Client: The target is an alphaproteobacterial sulfurtransferase of the TusA family: MHSTTPRQDSTVPDFHLDITDQVCPLTFVRTKLVIERMAPGQVVEVRLKGAEPLENVPRSVKEFGHSVLSLEAEGPSNGPNDIHILLIRKEKA

The starting nanobody, numbered sequentially along its chain, is: QVQLQESGGGLVQAGGSLRLSCAASGRTSSVYRMGWFRQAPGTEREFVAAINWDSGRTYYADSVKGRFTISIDKAKNTVYLQMNSLKPEDTAVYYCAANTSEEGPGKYDYWGQGTQVTVSS

Predicted starting complex, target first:
């Protein structure tokens, strides 16, 4: 029963991770570890905040060859200390 | 442990509406995401909609987008699926499911017993 749906307005995450209480390098380390458990094409929903993680985690994910599908504030405000939702798709190699 | 109980299914004419409810009990503080799935005879269970418990972020299958709305009432520990513009192909048993993993794979570990929705032409 673990199939993903074919399509929708937004990608349904297969994994989730909350790093809102983490600082670098743990923010990226934990994100990398979750991605390593994923199959190609799967998506992780990452909750994060802070100027450094918001810049560094998406950049590092891209540098490792994976796709950032979106990065959006979870609530109405969009400052660096507000929680954001980062969607990452694991790419093949 | 989380227990899920669906209600609100029934028979409705095409173009009509139904609202499904899913009451959650037990260790509901561990719930990350609630979902609705459906299964018609001779088919595999398919994703319909999901909602994150804390943030209210929603996800929908393409086949129901614009017609179905998932929502949550945290005070009642209840998730709703408002189904509008129903079509005969929406006929299925609808299941409520809960993802309680703290982090990692988004598996739905808890399931309700299902509620039948039948849409007549």
């Amino acid at each position: 029963m673990h199939s993903t749906t074919p399509r929708q307005d937004s990608t349904v995450p297969d994994f989730h991770l909350d790093i809102t209480d983490q600082v670098c390098p743990l923010t990226f380390v934990r994100t990398k570890l979750v991605i390593e458990r994923m199959a190609p094409g799967q998506v992780v929903e990452v909750r994060l905040k802070g100027a450094e993680p918001l810049e560094n985690v998406p950049r590092s994910v891209k540098e490792f060859g994976h796709s950032v599908l979106s990065l959006e504030a979870e609530g109405p405000s969009n400052g660096p200390n507000d929680i954001h939702i980062l969607l990452i798709r694991k790419e093949k190699a | 442990q989380v227990q899920l109980q669906e209600s609100g299914g029934g028979l409705v004419q095409a173009g009509g509406s139904l609202r499904l409810s899913c009451a959650a009990s037990g260790r509901t503080s561990s719930v990350y995401r609630m979902g609705w799935f459906r299964q018609a005879p001779g088919t595999e269970r398919e994703f319909v909609a999901a909602i994150n418990w804390d943030s209210g972020r929603t996800y929908y299958a393409d086949s129901v987008k614009g017609r179905f709305t998932i929502s949550i009432d945290k005070a009642k520990n209840t998730v709703y699926l408002q189904m509008n513009s129903l079509k005969p192909e929406d006929t299925a048993v609808y299941y409520c499911a809960a993802n309680t993993s703290e982090e990692g794979p988004g598996k739905y570990d808890y399931w309700g017993q299902g509620t039948q929705v039948t849409v007549s032409s």

Consultant: All structures and binding effects here are computed, not measured, and may be mistaken.

Client: Does Y32->F with N52->V hurt or help binding?

Consultant: Neither, by prediction, so the starting sequence remains the working design. Y32 in CDR1 and N52 in CDR2 both hydrogen-bond to target E45, which the nonpolar replacements cannot do, though F32 still rests against target H16. The pose shifts and binder E103 gains a salt bridge to target R37, perhaps offsetting the losses.

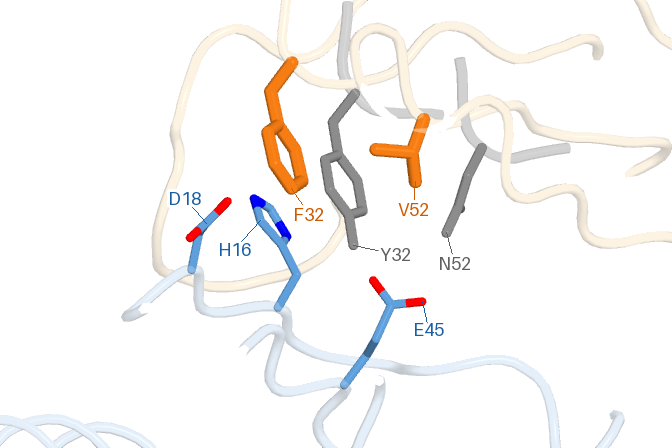
Y32->F and N52->V near target H16, D18 and E45, with old side chains gray, new ones orange and target residues blue. The close-ups each come from a single predicted structure, whose polar contacts are dashed; some don't hold up in repeat predictions, and the text doesn't count them.

Client: Is the variant with S55->L and Y59->T a stronger binder or a weaker one?

Consultant: A weaker one, the predictions say. In CDR2, S55 touches target E74, while Y59 lies against target V12 and P13 and hydrogen-bonds to E45. Threonine probably lacks that reach, but the variant has no reliable pose, and I can't separate the two mutations.

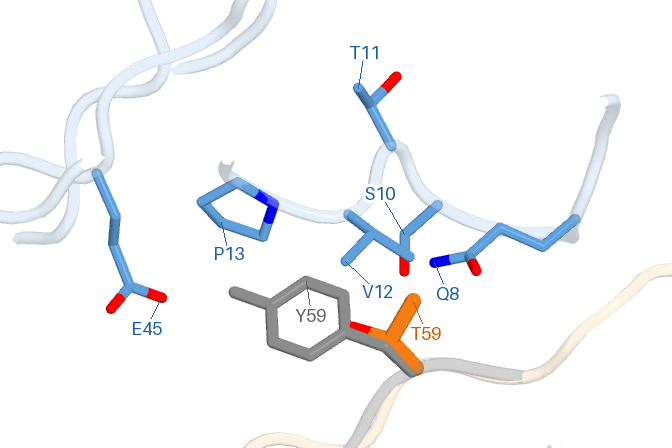
Y59->T laid onto the earlier pose, near target V12, P13 and E45.

Client: Would Y32->K hurt how the binder sticks?

Consultant: No, it is predicted to help greatly, and it becomes the working design. K32 gives up the tyrosine's contacts with target H16 and E45 and makes no lasting ones itself. Neighboring binder R33 moves from target P13 and E45 to pack and hydrogen-bond with H16. Added positive charge may suit this acidic surface, but the contacts don't really explain the gain.

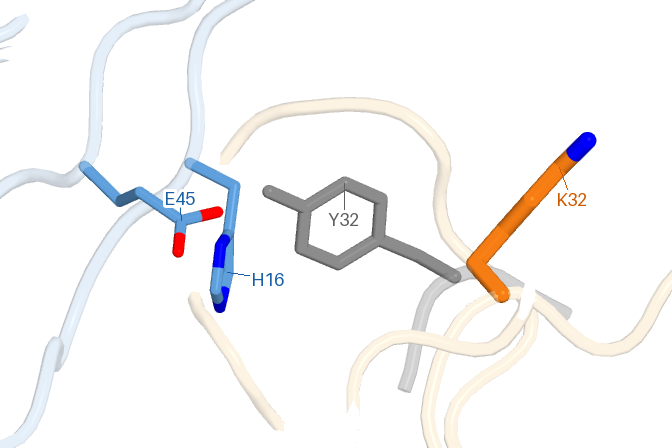
Y32->K beside target H16 and E45.

Client: Does N52->K with P105->I gain affinity?

Consultant: No, predicted affinity falls sharply, and no dependable pose emerges. The pair replaces N52, which hydrogen-bonds to target E45, and the CDR3 proline resting on target F15. Proline's rigid ring may help shape that loop, though either mutation could be responsible.

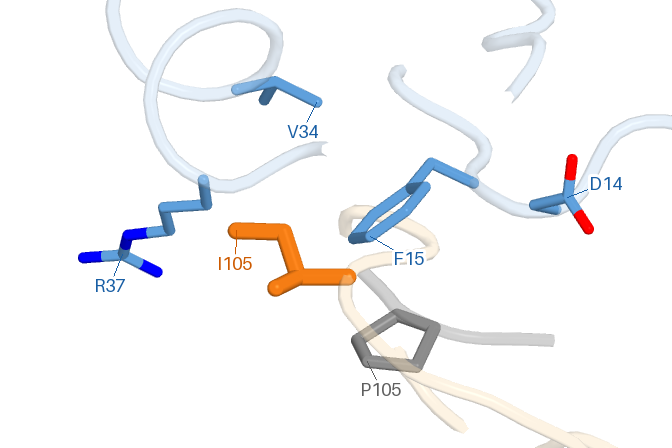
P105->I near target D14, F15, V34 and R37.

Client: Is N52->R something I'd regret ordering?

Consultant: Probably; modelled binding gets worse. Arginine turns the hydrogen bond with target E45 into a salt bridge, but also brings its positive charge close to target R47. In this design, the repulsion may outweigh the attraction.

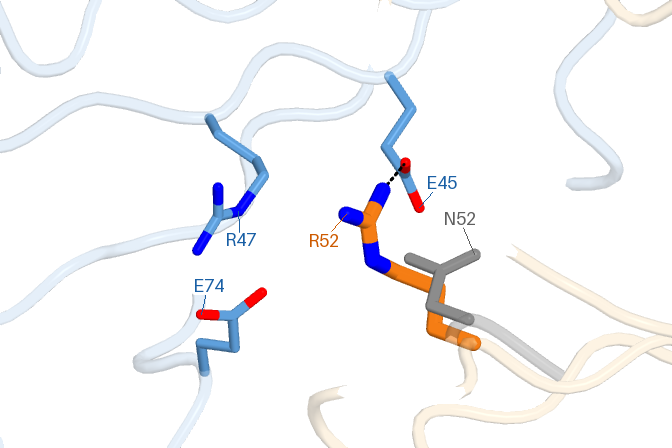
N52->R among target E45, R47 and E74.

Client: Do N52->K, R57->L and G104->V together strengthen or weaken binding?

Consultant: They are predicted to weaken it severely, leaving the pose uncertain. Besides altering N52's contact with target E45, they remove R57, a CDR2 residue that pairs with acidic target side chains in the starting complex. In CDR3, branched valine may disturb G104's backbone bond with target H16. No single cause is isolated.

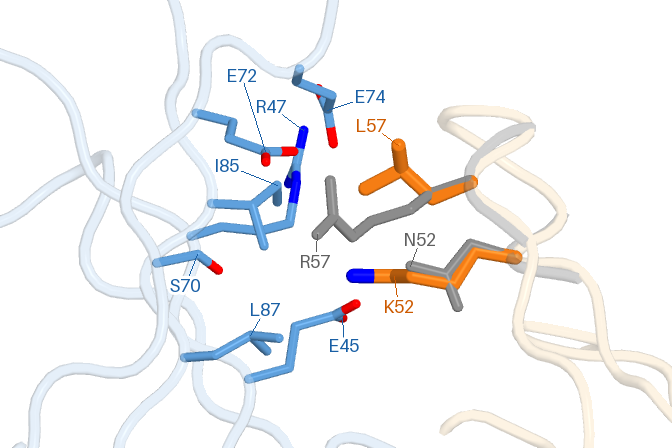
R57->L and N52->K laid onto the earlier pose, near target E45, R47, E72 and I85.

Client: Say whether R33->E, D54->I and N99->Y together hurt or help.

Consultant: They hurt badly in the prediction, which settles on no clear pose. Binder R33 engages target H16, whereas D54 in CDR2 has no steady partner and N99 in CDR3 only grazes H16. Reversing a charge near target E45 is a plausible culprit, but the other mutations may contribute.

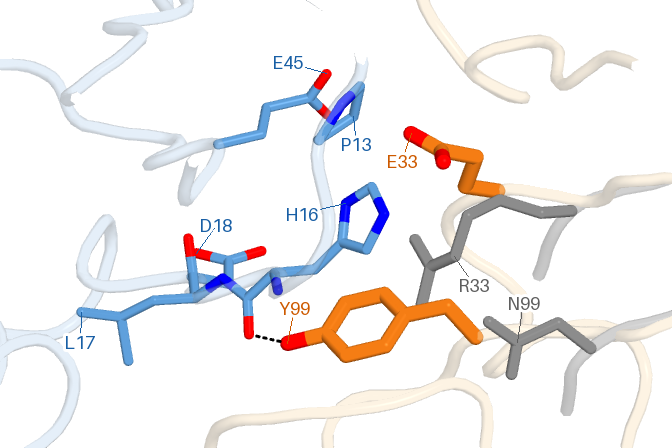
R33->E and N99->Y near target H16, D18 and E45.

Client: Which describes E103->D better, stronger or weaker?

Consultant: Neither; it is expected to bind equivalently, so the working design keeps E103. Either acid at this CDR3 position packs against target L17, hydrogen-bonds to the backbone of D18 and forms a salt bridge with R30. The shorter side chain still reaches.

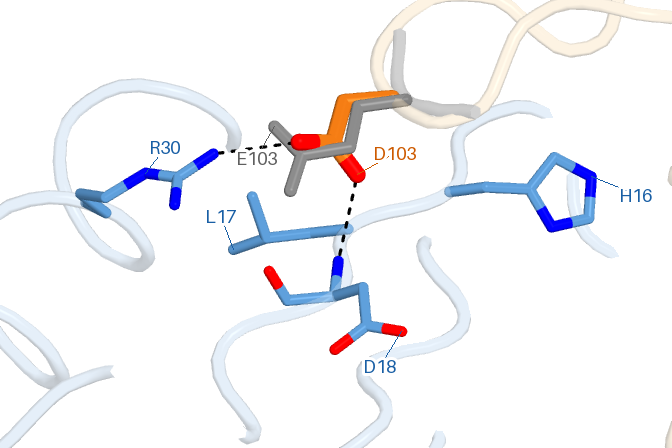
E103->D beside target L17, D18 and R30.

Client: Would N52->R with G106->I hurt binding?

Consultant: No, the pair is predicted to help a great deal, and both join the working design. In CDR3, I106 keeps glycine's backbone bond to target D14 and adds a side chain lying along P13, D14, F15 and H16. R52 again pairs with target E45 near R47, and binder R33 returns from H16 to E45. Since N52->R alone scores as a loss, the isoleucine's packing probably drives the gain.

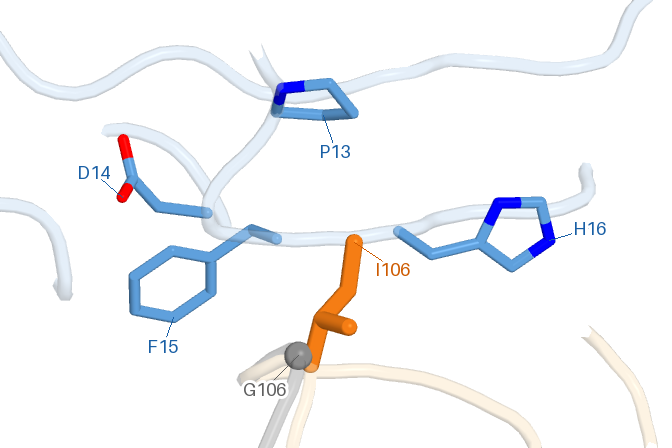
G106->I alongside target P13, D14, F15 and H16.

Client: Is there an affinity gain from E102->Y, E103->D and K107->T?

Consultant: Yes, computed affinity improves, and all three CDR3 mutations enter the working design. E102 only brushes target H16, whereas Y102 packs against H16 and D18 and hydrogen-bonds to D18. Binder R33 also regains its bond to H16. D103 keeps the glutamate's contacts, and position 107 has no steady partner either way. Tyrosine looks the likeliest contributor, though it isn't tested alone.

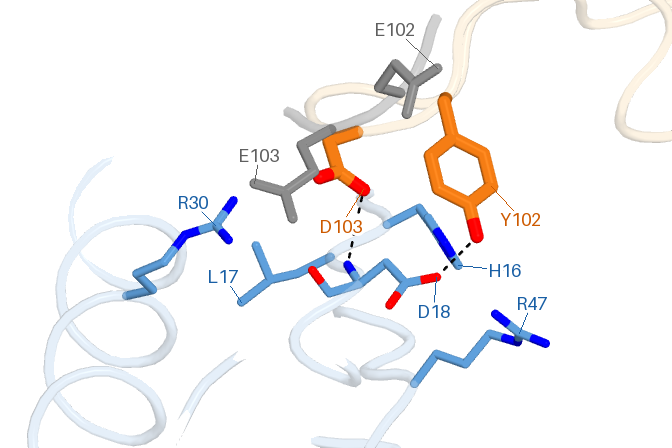
E103->D and E102->Y near target H16, L17, D18 and R30.

Client: Would I regret R33->A with D103->E?

Consultant: Probably, since predicted binding worsens. Alanine loses R33's hydrogen bond to target H16 and its salt bridge to E45, while E103 preserves the aspartate's contacts. That points toward the missing arginine.

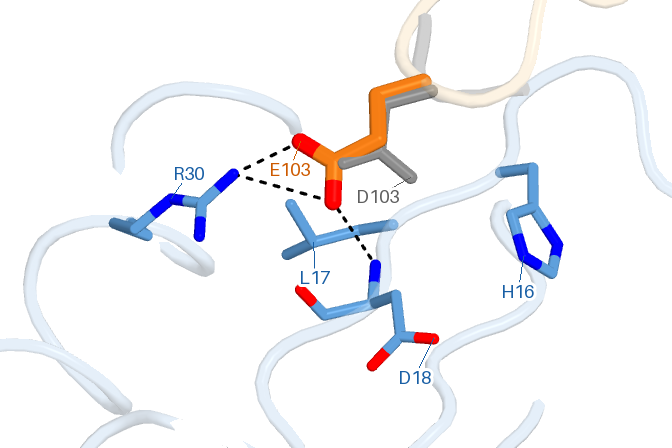
D103->E near target H16, L17, D18 and R30.

Client: Does D103->E alone strengthen or weaken binding?

Consultant: Neither; predicted binding stays about the same, and the working design keeps D103. The contacts with target L17 and R30 persist. Binder Y102 loses its hold on target H16 and D18, while S101 and E103 gain bonds to H16, possibly compensating. This also supports blaming R33->A in the previous variant.

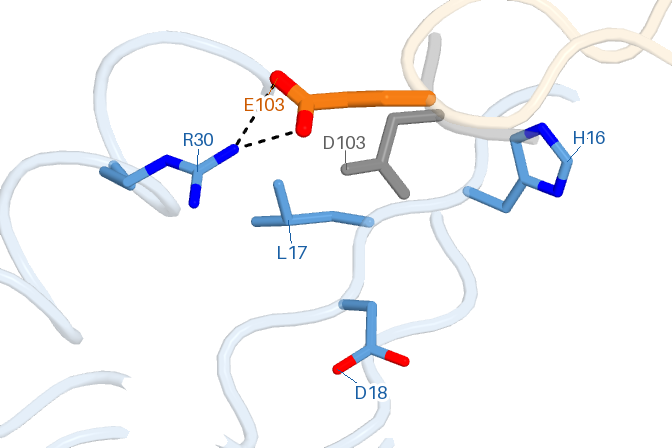
D103->E on its own, beside target H16, L17, D18 and R30.

Client: Does Y59->M hurt or help?

Consultant: It hurts heavily, by prediction. The binder's tyrosine spreads across target V12, P13, E45 and L87 and hydrogen-bonds to E45. Methionine retains only P13. A flexible hydrophobic chain apparently cannot replace a flat ring with a hydroxyl at its tip.

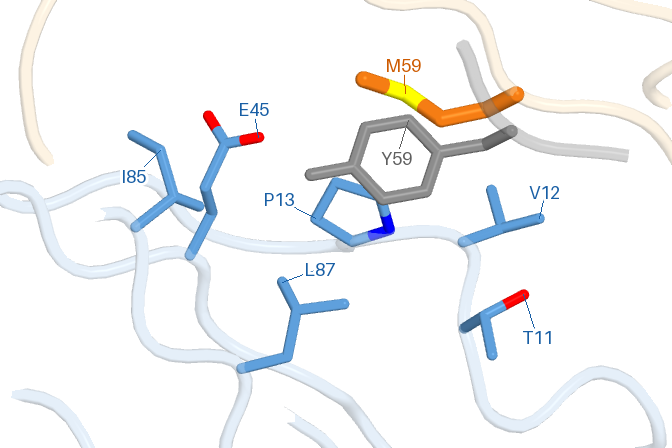
Y59->M near target V12, P13, E45 and L87.

Client: Is the I106->S variant stronger or weaker than the working design?

Consultant: Much weaker, as modelled. Serine keeps the backbone bond to target D14 and adds hydrogen bonds along that stretch, but loses the packing on P13, F15 and H16. The pose shifts, and binder R33 lets go of target E45. Nonpolar bulk seems worth more here than extra polar bonds.

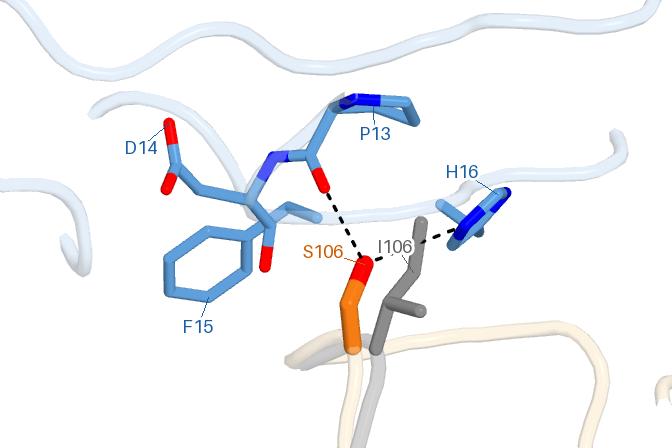
I106->S alongside target P13, D14, F15 and H16.

Client: Would Y59->R with Y102->W hurt binding?

Consultant: Yes, they're predicted to hurt a lot. R59 gains a salt bridge to target E45 and a bond to the T11 backbone, but abandons V12 and L87. W102 keeps the contacts with target H16 and D18 and also reaches R47. I suspect position 59, since methionine loses the same packing, though the tryptophan isn't cleared.

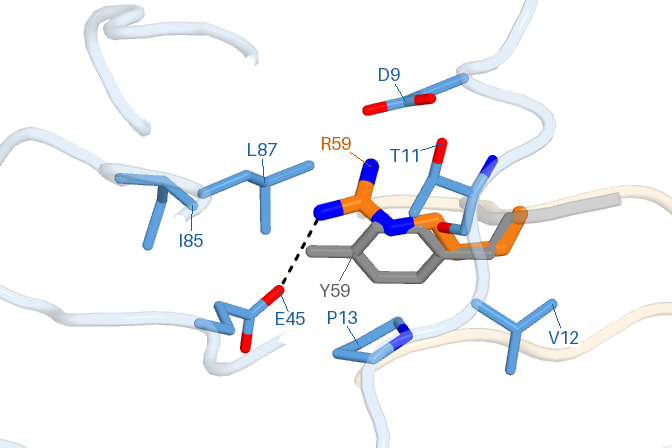
Y59->R near target T11, V12, P13, E45 and L87.

Client: Do G104->S and P105->L raise affinity?

Consultant: No, they greatly reduce predicted affinity, and the binder has no trustworthy pose. G104 pairs with the backbone of target H16, and P105 sits on F15. Replacing both may disrupt the loop's shape. Both variants lacking this proline fare badly, but each carries another mutation.

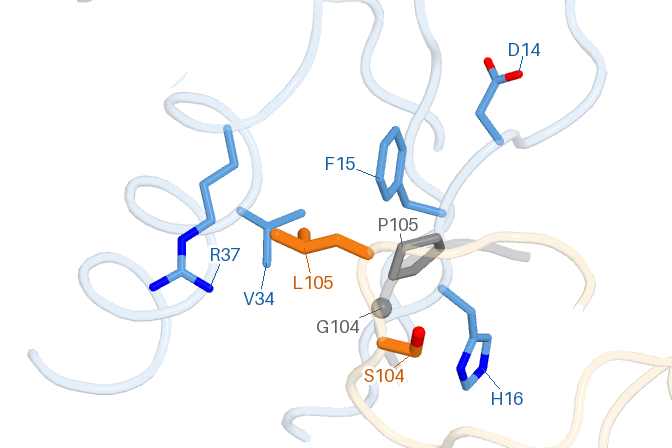
P105->L and G104->S near target F15, H16, V34 and R37.

Client: Are Y102->P and I106->L mutations I'd regret ordering?

Consultant: Probably; binding is expected to decline. L106 touches the same target residues as isoleucine. P102 makes a backbone bond to target H16 but loses the tyrosine's packing and its bond to D18. Binder Y59 also slips off target V12 and L87. Proline may be the larger problem, but leucine could fit differently too.

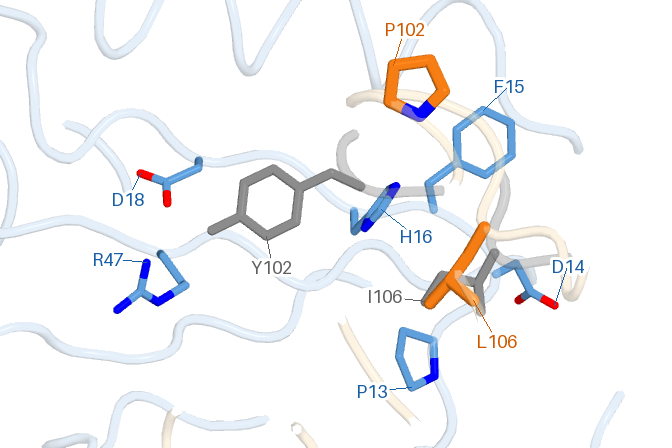
I106->L and Y102->P near target P13 through H16 and D18.

Client: Does G104->Y strengthen or weaken binding?

Consultant: It is predicted to weaken it. The backbone bond with target H16 survives, and the ring adds packing against target L17, V34 and R37, so the contacts don't explain the loss. Perhaps the loop needs glycine's conformational freedom.

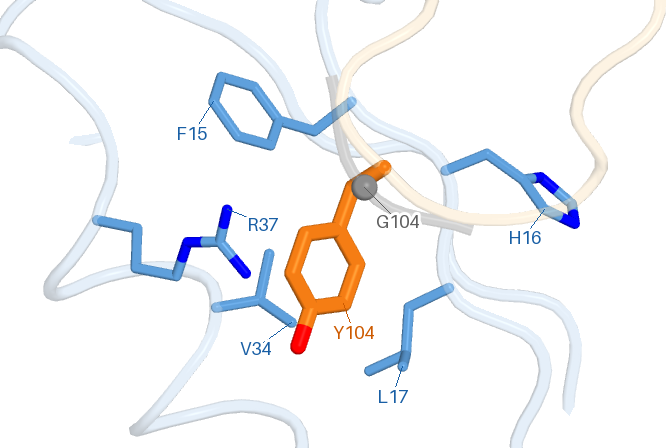
G104->Y near target H16, L17, V34 and R37.

Client: Which design comes out best overall?

Consultant: The working design carrying Y32->K, N52->R, E102->Y, E103->D, G106->I and K107->T. It is predicted to bind far better than the start, with a confidently modelled interface.

Its sequence is: QVQLQESGGGLVQAGGSLRLSCAASGRTSSVKRMGWFRQAPGTEREFVAAIRWDSGRTYYADSVKGRFTISIDKAKNTVYLQMNSLKPEDTAVYYCAANTSYDGPITYDYWGQGTQVTVSS

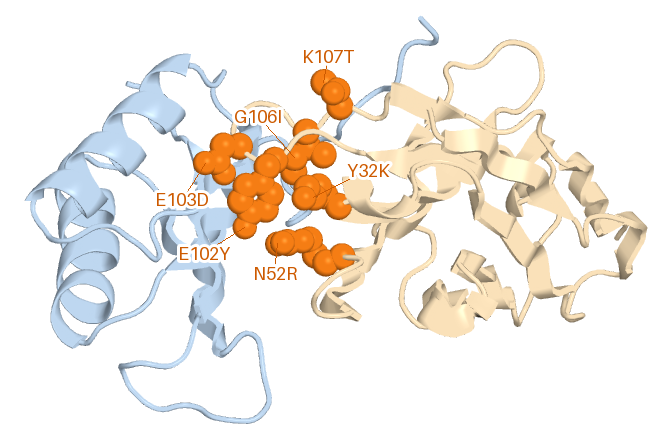
The whole final complex, with the target pale blue, the binder pale orange and side chains that differ from the start as orange spheres.

Client: So what does this target want from a binder?

Consultant: The predictions favor a CDR3 that follows the target from P13 to D18, with backbone bonds from binder positions 104 and 106. They favor isoleucine's nonpolar bulk at 106, glycine at 104 and probably proline at 105, against target F15. Either acid serves at 103, facing target R30, and tyrosine appears useful at 102.

Around target E45, they favor tyrosine at binder position 59, which also covers V12, P13 and L87, and arginine at 33. Lysine is preferred over tyrosine at 32, for unclear reasons. Binder R57 pairs with target E72, though its importance isn't isolated. R52 is retained, but it sits near target R47 and is unfavorable when introduced alone.

The predictions argue against replacing Y59, removing R33's positive charge, putting a small polar residue at 106 or adding bulk at 104. An extra salt bridge or hydrogen bond doesn't reliably improve predicted binding, especially when nonpolar packing is lost in exchange.